# Reading a nanobody's interface with a GntR-type DNA-binding domain

The target is a GntR-type helix-turn-helix domain, a fold found in many bacterial transcription regulators that bind DNA. The binder is a nanobody, a single antibody domain that usually grips its target through three variable loops, CDR1, CDR2 and CDR3. Every structure and every outcome described here is computed, not measured: the effects on binding are computational predictions, and none has been tested in an experiment.

Target sequence: MNLDFSSEIPIYIQIAQSIEDGILNGILNEDEVIPSTTEISVKFKINPATVAKGFNLLVDEGIIYKRRGVGMFVSSGSKEKLIQKRKDKFYSNYIVSLIEEAKKLNISTADIIEMIRKGE

Starting nanobody, the first baseline: QVQLVESGGGLVQAGGSLRLSCAASRRTDSIYMMAWFRQAPGKEREFVAKIRWEDGTTTYGDSVKGRFTISRDNAEYLVYLQMDSLKPEDTAVYYCAAGFSPLASFLFEDDWYWGQGTQVTVSS

## The site and the starting grip

Both chains are numbered sequentially from their first residue, so nanobody positions do not follow an antibody numbering scheme.

The target's site combines its first residues, Met1 to Leu3, with a helical stretch that includes Ser18 and Asn25, the loop from Gly26 to Pro35, and a second helix bearing Glu39, Ile40, Lys43 and Phe44. Lys79 also takes part. It is a mostly greasy surface with a few charges: Glu32 and Glu39 are negative, Lys43 and Lys79 positive.

In the starting model, the binder's Lys50, in CDR2, paired with Glu32 and hydrogen-bonded to the backbone of Ile27. From CDR3, Phe106 and Phe108 covered greasy target residues, the backbone of Leu107 bonded to that of Met1, and Asp110 and Asp111 paired with Lys43. Framework residues Phe37 and Phe47 lay on Ile27, while Asp62 paired with Lys79.

## CDR1, CDR2 and the middle of CDR3

The first mutant combined Tyr32→Phe in CDR1 with Ser105→Asp in CDR3. If this pair is tested, it should come out behind the baseline. Tyr32 had only grazed the target's Val33, and Ser105 only Ile27 and Leu28. The mutant's own contacts could not be modelled with confidence. One possible reason is that aspartate brought a charge towards two greasy residues.

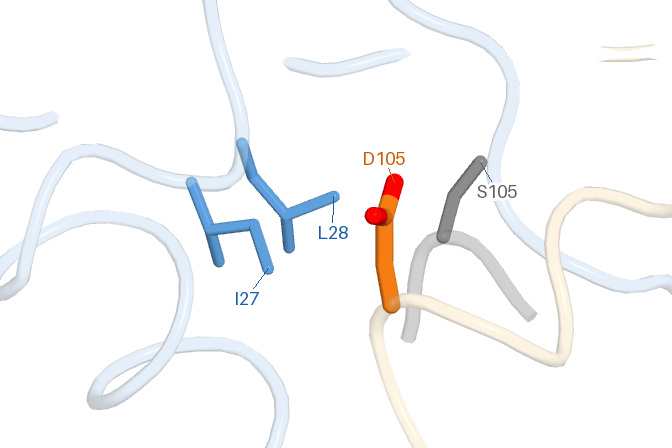
Ser105→Asp near the target's Ile27 and Leu28, with the old side chain in gray, the new one in orange and the target's residues in blue. Here and below, any dashes link polar atoms that lie close in one sampled model; the discussion ignores those that don't recur across predictions.

The second mutant carried Lys50→Tyr and Leu107→Arg. Versus the baseline, it is predicted to bind worse. Again the new pose was uncertain, but the old contacts are informative: tyrosine has no positive charge to pair with the target's Glu32, as Lys50 did. That may explain the drop, though Leu107→Arg could have contributed.

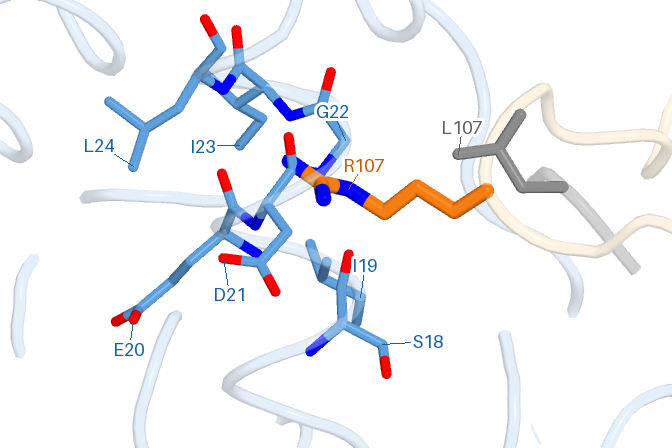
Leu107→Arg, with the mutant laid onto the earlier pose, near target residues including Ser18, Ile19 and Gly22.

Next, Ser105→Asp returned, now with Leu107→Ile. Applied to the baseline, the pair is predicted to disfavor binding. Leu107 had been bonded to Met1 through its backbone, and no reliable pose showed whether isoleucine kept that bond. Leucine and isoleucine are alike in size and greasiness, so the charge on Asp105 is again the simpler suspect, not a proven one.

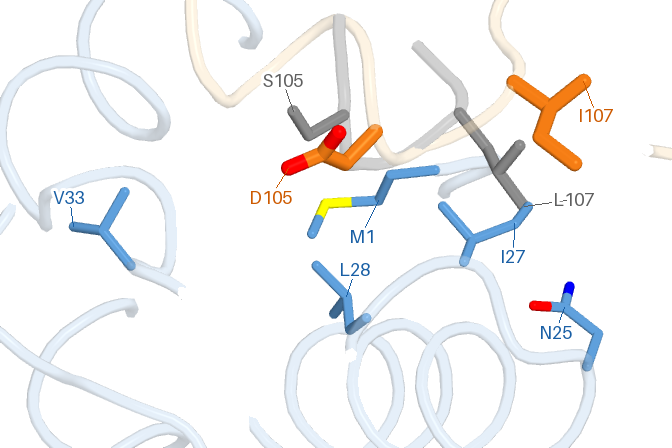
Leu107→Ile and Ser105→Asp near the target's Met1, Asn25, Ile27, Leu28 and Val33.

## The tip of CDR3, from Leu103 to Leu107

Ser105→Asn and Phe106→Leu were made together. If this mutant is tested, it should come out ahead of the baseline, and it became the new one. Phe106 had covered Met1, Ser18, Ile19 and Pro35; Leu106 rested on Ile27 and Leu28 instead. Asn105 made slight contact with Pro35 and Glu39, and the binder's Thr59 gained a hydrogen bond to Asn29. Leucine's smaller size may have let the loop settle differently, but the two changes were not separated.

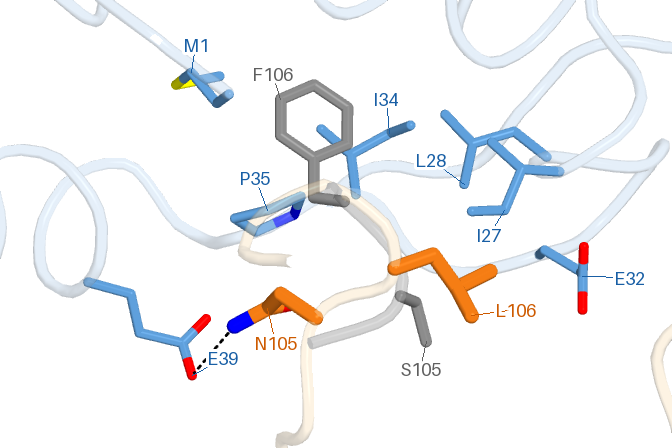
Phe106→Leu and Ser105→Asn near target residues including Met1, Ile27, Leu28, Pro35 and Glu39.

Leu103→Trp was then paired with Asn105→Thr. Versus the baseline, this mutant is predicted to bind worse. Trp103 still lay against Glu39, as Leu103 had, and Thr105 made firmer contact with Pro35 than Asn105 did. The modelled contacts do not explain the loss.

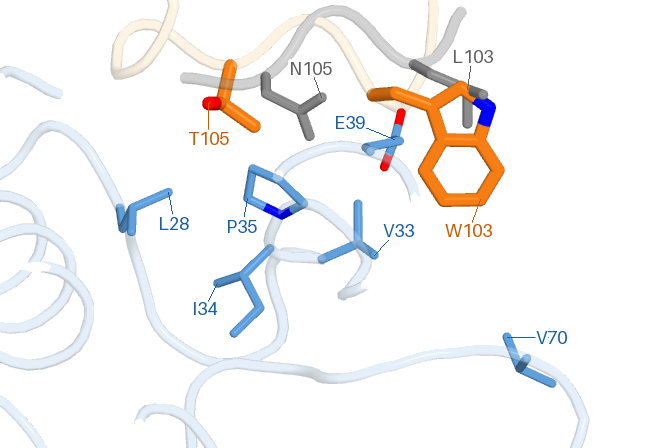
Leu103→Trp and Asn105→Thr near target residues including Leu28, Pro35 and Glu39.

The following mutant joined Tyr32→Val to Leu107→Phe. Applied to the baseline, the pair is predicted to disfavor binding. In this baseline Leu107 bonded to Met1 through its backbone and also touched Met1, Ile19, Leu28 and Pro35. The replacement pose was unclear; phenylalanine may simply have been too bulky for the space leucine filled.

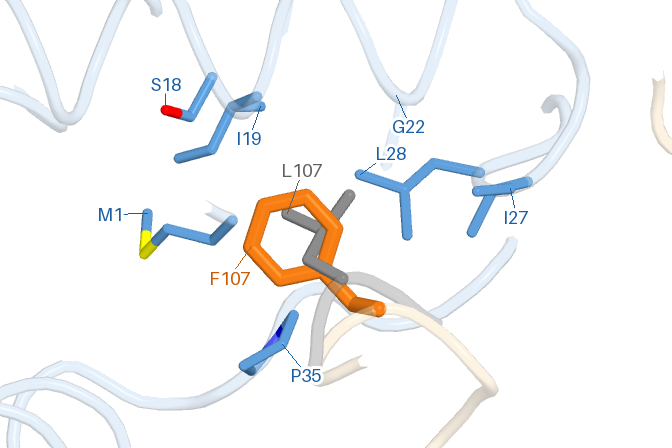
Leu107→Phe near target residues including Met1, Ile19, Leu28 and Pro35.

## Both ends of CDR3

Phe108→Trp and Asp110→Glu came together near the far end of the loop. If this mutant is tested, it should come out ahead of the baseline, and it was carried forward. Trp108 kept contact with Met1, Lys43 and Phe44, and its side chain added a hydrogen bond to Met1's backbone. Asp110 had only brushed Asn2, whereas Glu110 paired with Lys43. Thr59 lost its bond to Asn29. Glutamate's longer side chain probably helped it reach the lysine, but the gain belongs to the pair.

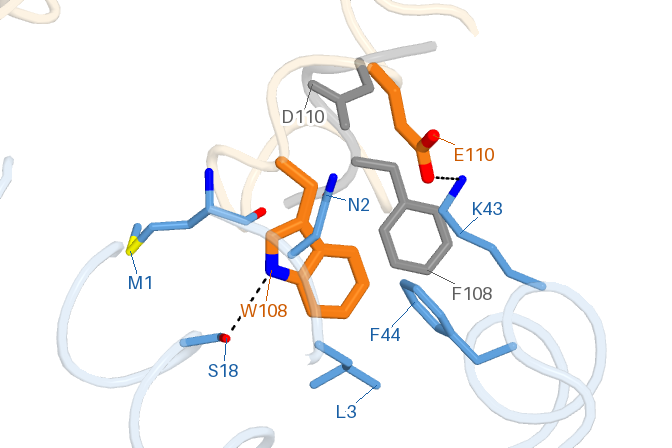
Phe108→Trp and Asp110→Glu, with the old binder laid onto the new pose, near the target's Met1, Asn2, Lys43 and Phe44.

Pro102→Ser and Leu106→His followed. Versus the baseline, this mutant is predicted to bind far worse. Pro102 had rested on the target's Pro35, and Leu106 on Ile19 and Pro35. No trustworthy pose emerged for the replacements. Both are more polar than what they replaced, a likely mismatch for such greasy neighbors.

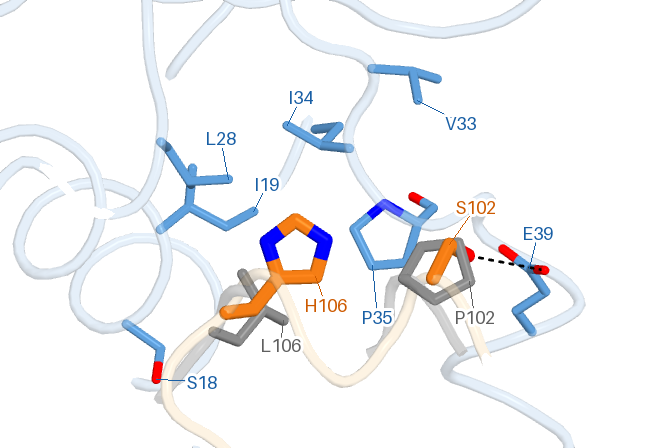
Leu106→His and Pro102→Ser near target residues including Ile19, Leu28, Val33 and Pro35.

Tyr32→Phe then reappeared alongside Pro102→Phe. Applied to the baseline, the pair is predicted to disfavor binding strongly. Phenylalanine is greasy, so polarity cannot be the complaint at position 102 this time; its bulk against Pro35 may be. With the pose unresolved and Tyr32 changed too, that remains tentative.

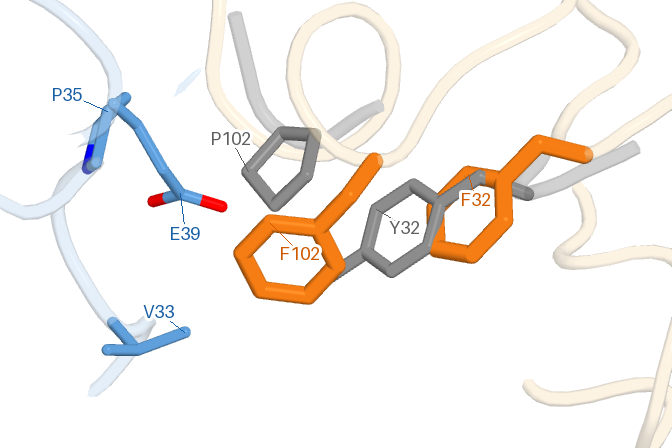
Pro102→Phe and Tyr32→Phe near the target's Val33, Pro35 and Glu39.

## The Glu32 edge and the Met1 corner

Met33→Ala in CDR1 was combined with Arg52→Leu in CDR2. If this mutant is tested, it should come out ahead of the baseline, and it replaced it. Neither original side chain had a steady target contact, and Ala33 made none either. Leu52, however, lay against Glu32, while Tyr32 gained a hydrogen bond to Glu32 and contact with Val33. These additions may account for the gain, even though an arginine's charge might have seemed the better match for glutamate.

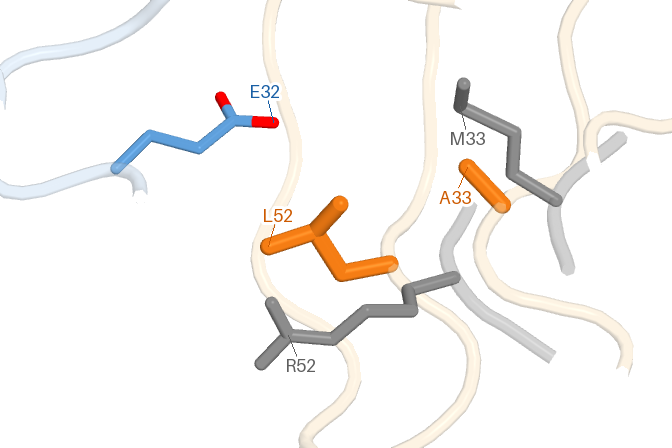
Arg52→Leu and Met33→Ala near the target's Glu32.

Asn105→Ala and Trp108→Phe were tried next. Versus the baseline, this mutant is predicted to bind worse. Asn105 had bonded to Glu32, and Trp108 to Met1's backbone. Ala105 still touched Leu28, and Phe108 still covered Met1 and Phe44, but neither new side chain can form a hydrogen bond. That shared loss is a plausible cause; Tyr32 also let go of Val33.

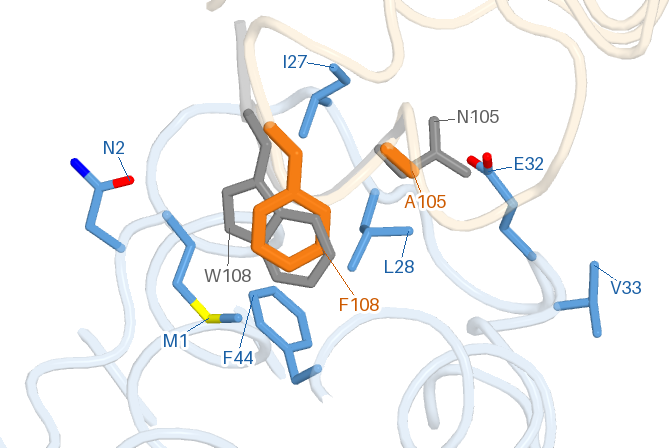
Asn105→Ala and Trp108→Phe near target residues including Met1, Leu28, Glu32 and Phe44.

Then came Leu106→Phe with Leu107→Ile. Applied to the baseline, the pair is predicted to disfavor binding. Phe106 kept a backbone bond to Met1 and touched more of the target than Leu106 had, adding Met1, Leu28 and Ile34. Ile107 exchanged Asn25 and Ile27 for Lys43 and Phe44. Tyr32 lost its contact with Val33, but overall the contacts do not account for the result.

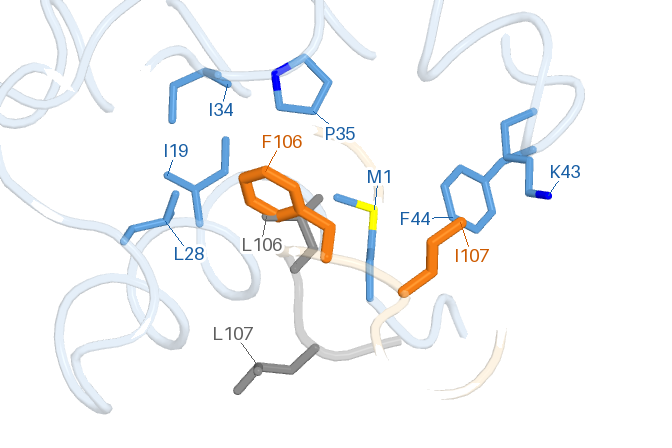
Leu106→Phe and Leu107→Ile near target residues including Met1, Ile19, Pro35, Lys43 and Phe44.

Leu52→Tyr was paired with Glu110→Leu. If this mutant is tested, it should come out far behind the baseline. Tyr52 kept contact with Glu32 and added a hydrogen bond, though Tyr32 lost its own bond there. Leu110 had no steady contact at all. Leucine carries no charge to pair with Lys43, which is the likeliest reason for the fall.

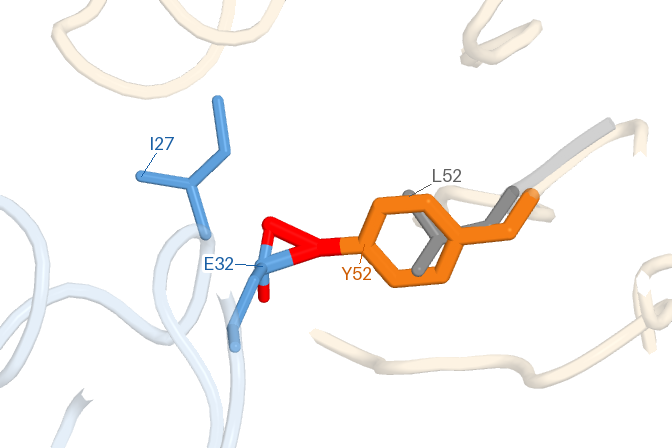
Leu52→Tyr near the target's Ile27 and Glu32.

## CDR3 against the second helix

Thr58→His in CDR2 accompanied Leu107→Gly in CDR3. Versus the baseline, this mutant is predicted to bind better, and it took over as the baseline. Position 58 only skimmed Asn29 before and after. Gly107 gave up Leu107's contacts with Asn25 and Ile27 but bonded to Met1 backbone to backbone, and Leu106 gained contact with Ile40. Having no side chain, glycine may have let the loop sit closer to Met1.

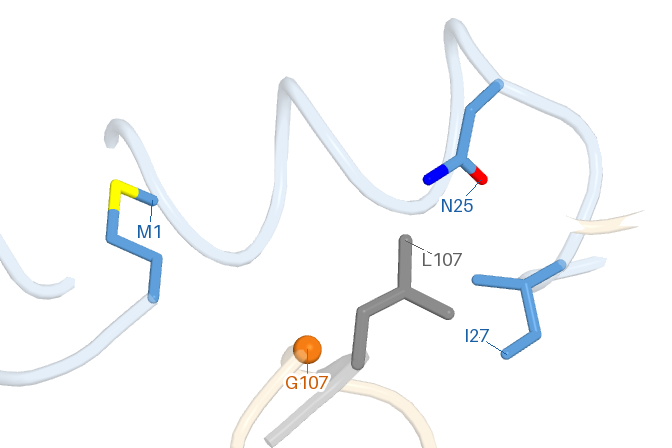
Leu107→Gly near the target's Met1, Asn25 and Ile27.

Ala104→Val and Leu106→Phe made up another mutant. Applied to the baseline, the pair is predicted to disfavor binding. Val104 only grazed Ile27, just as Ala104 had. Phe106 gained contacts with Met1 and Ser18 and a backbone bond to Met1, yet Leu103 lost its hold on Glu39. The added bulk may have shifted the loop.

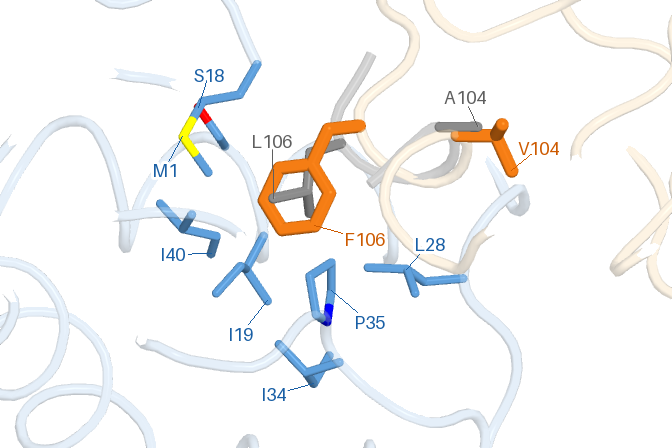
Leu106→Phe and Ala104→Val near target residues including Met1, Ile19, Pro35 and Ile40.

Tyr32→Met and Leu106→Lys were introduced together. If this mutant is tested, it should come out far behind the baseline. Tyr32 had bonded to Glu32 and covered Val33, while Leu106 lay on Ile19, Pro35 and Ile40. The new pose was not dependable, but a lysine's charge is a poor match for that greasy trio.

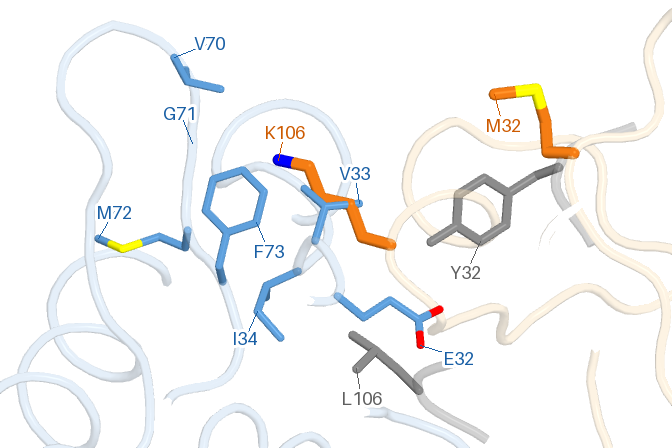
Leu106→Lys and Tyr32→Met, with the mutant laid onto the earlier pose, near target residues including Glu32, Val33 and Ile34.

Leu103→Glu was joined by Ala104→Met. Versus the baseline, this mutant is predicted to bind far worse. Leu103 had touched Pro35, Glu39, Ile40 and Lys43; Glu103 kept only Pro35 and sat near Glu39. Two negative charges repel, which may explain much of the damage. Contacts by Leu52, Thr59 and Pro102 also disappeared, and Met104 found no steady partner.

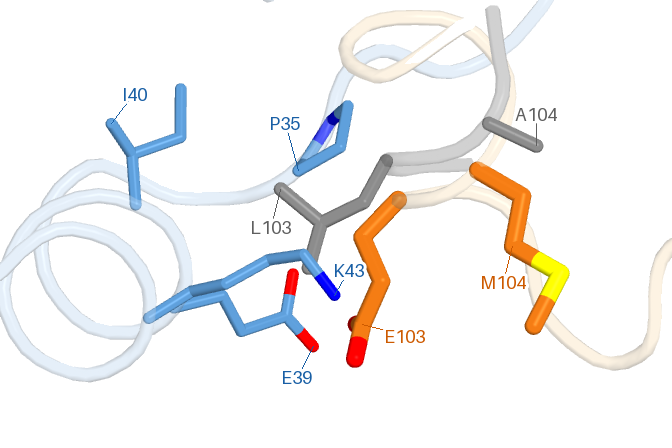
Leu103→Glu and Ala104→Met near the target's Pro35, Glu39, Ile40 and Lys43.

The overall best was therefore the mutant that introduced His58 and Gly107, on top of the earlier gains. It is predicted to bind far better than the starting design, with moderate confidence in its modelled interface.

Final nanobody: QVQLVESGGGLVQAGGSLRLSCAASRRTDSIYAMAWFRQAPGKEREFVAKILWEDGTHTYGDSVKGRFTISRDNAEYLVYLQMDSLKPEDTAVYYCAAGFSPLANLGWEEDWYWGQGTQVTVSS

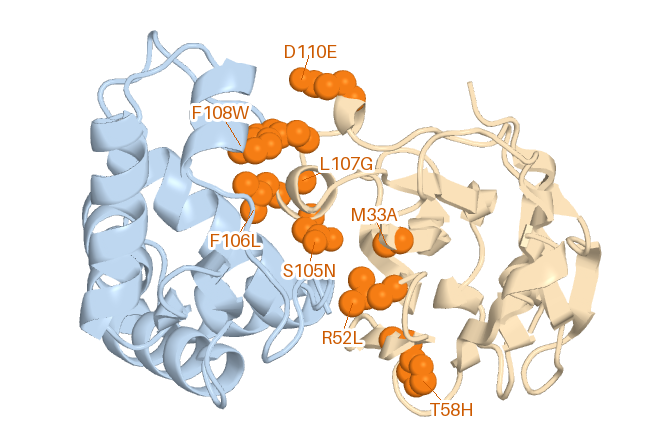
The whole final complex, with the target in pale blue, the binder in pale orange and the side chains that differ from the start as orange spheres.

## What this target wants from a binder

The predictions favor a compact, greasy CDR3 tip. Leucine at 106 suits Ile19, Pro35 and Ile40: phenylalanine, histidine and lysine all sat in weaker mutants, with the polar pair in the worst of them. Leucine at 103 and proline at 102 also look worth keeping. At 107, glycine appeared in the best design, while arginine, isoleucine and phenylalanine did not help.

Around that core, polar groups need matching partners. Asparagine at 105 can bond to Glu32, tryptophan at 108 to Met1's backbone, and glutamate at 110 can pair with Lys43. Lys50 and Tyr32 both engage Glu32, and every mutant that replaced either one fell back. Leucine at 52 lies against Glu32 too, though it arrived together with Ala33.

Avoid negative charge near Glu39, charged or polar side chains against the greasy patch, and extra bulk at the CDR3 tip, where more contact did not mean a better prediction. Phe37, Phe47 and Asp62 support the modelled interface but were never varied. Since every mutant changed two positions at once, these remain leanings, and single mutations would be the way to separate them.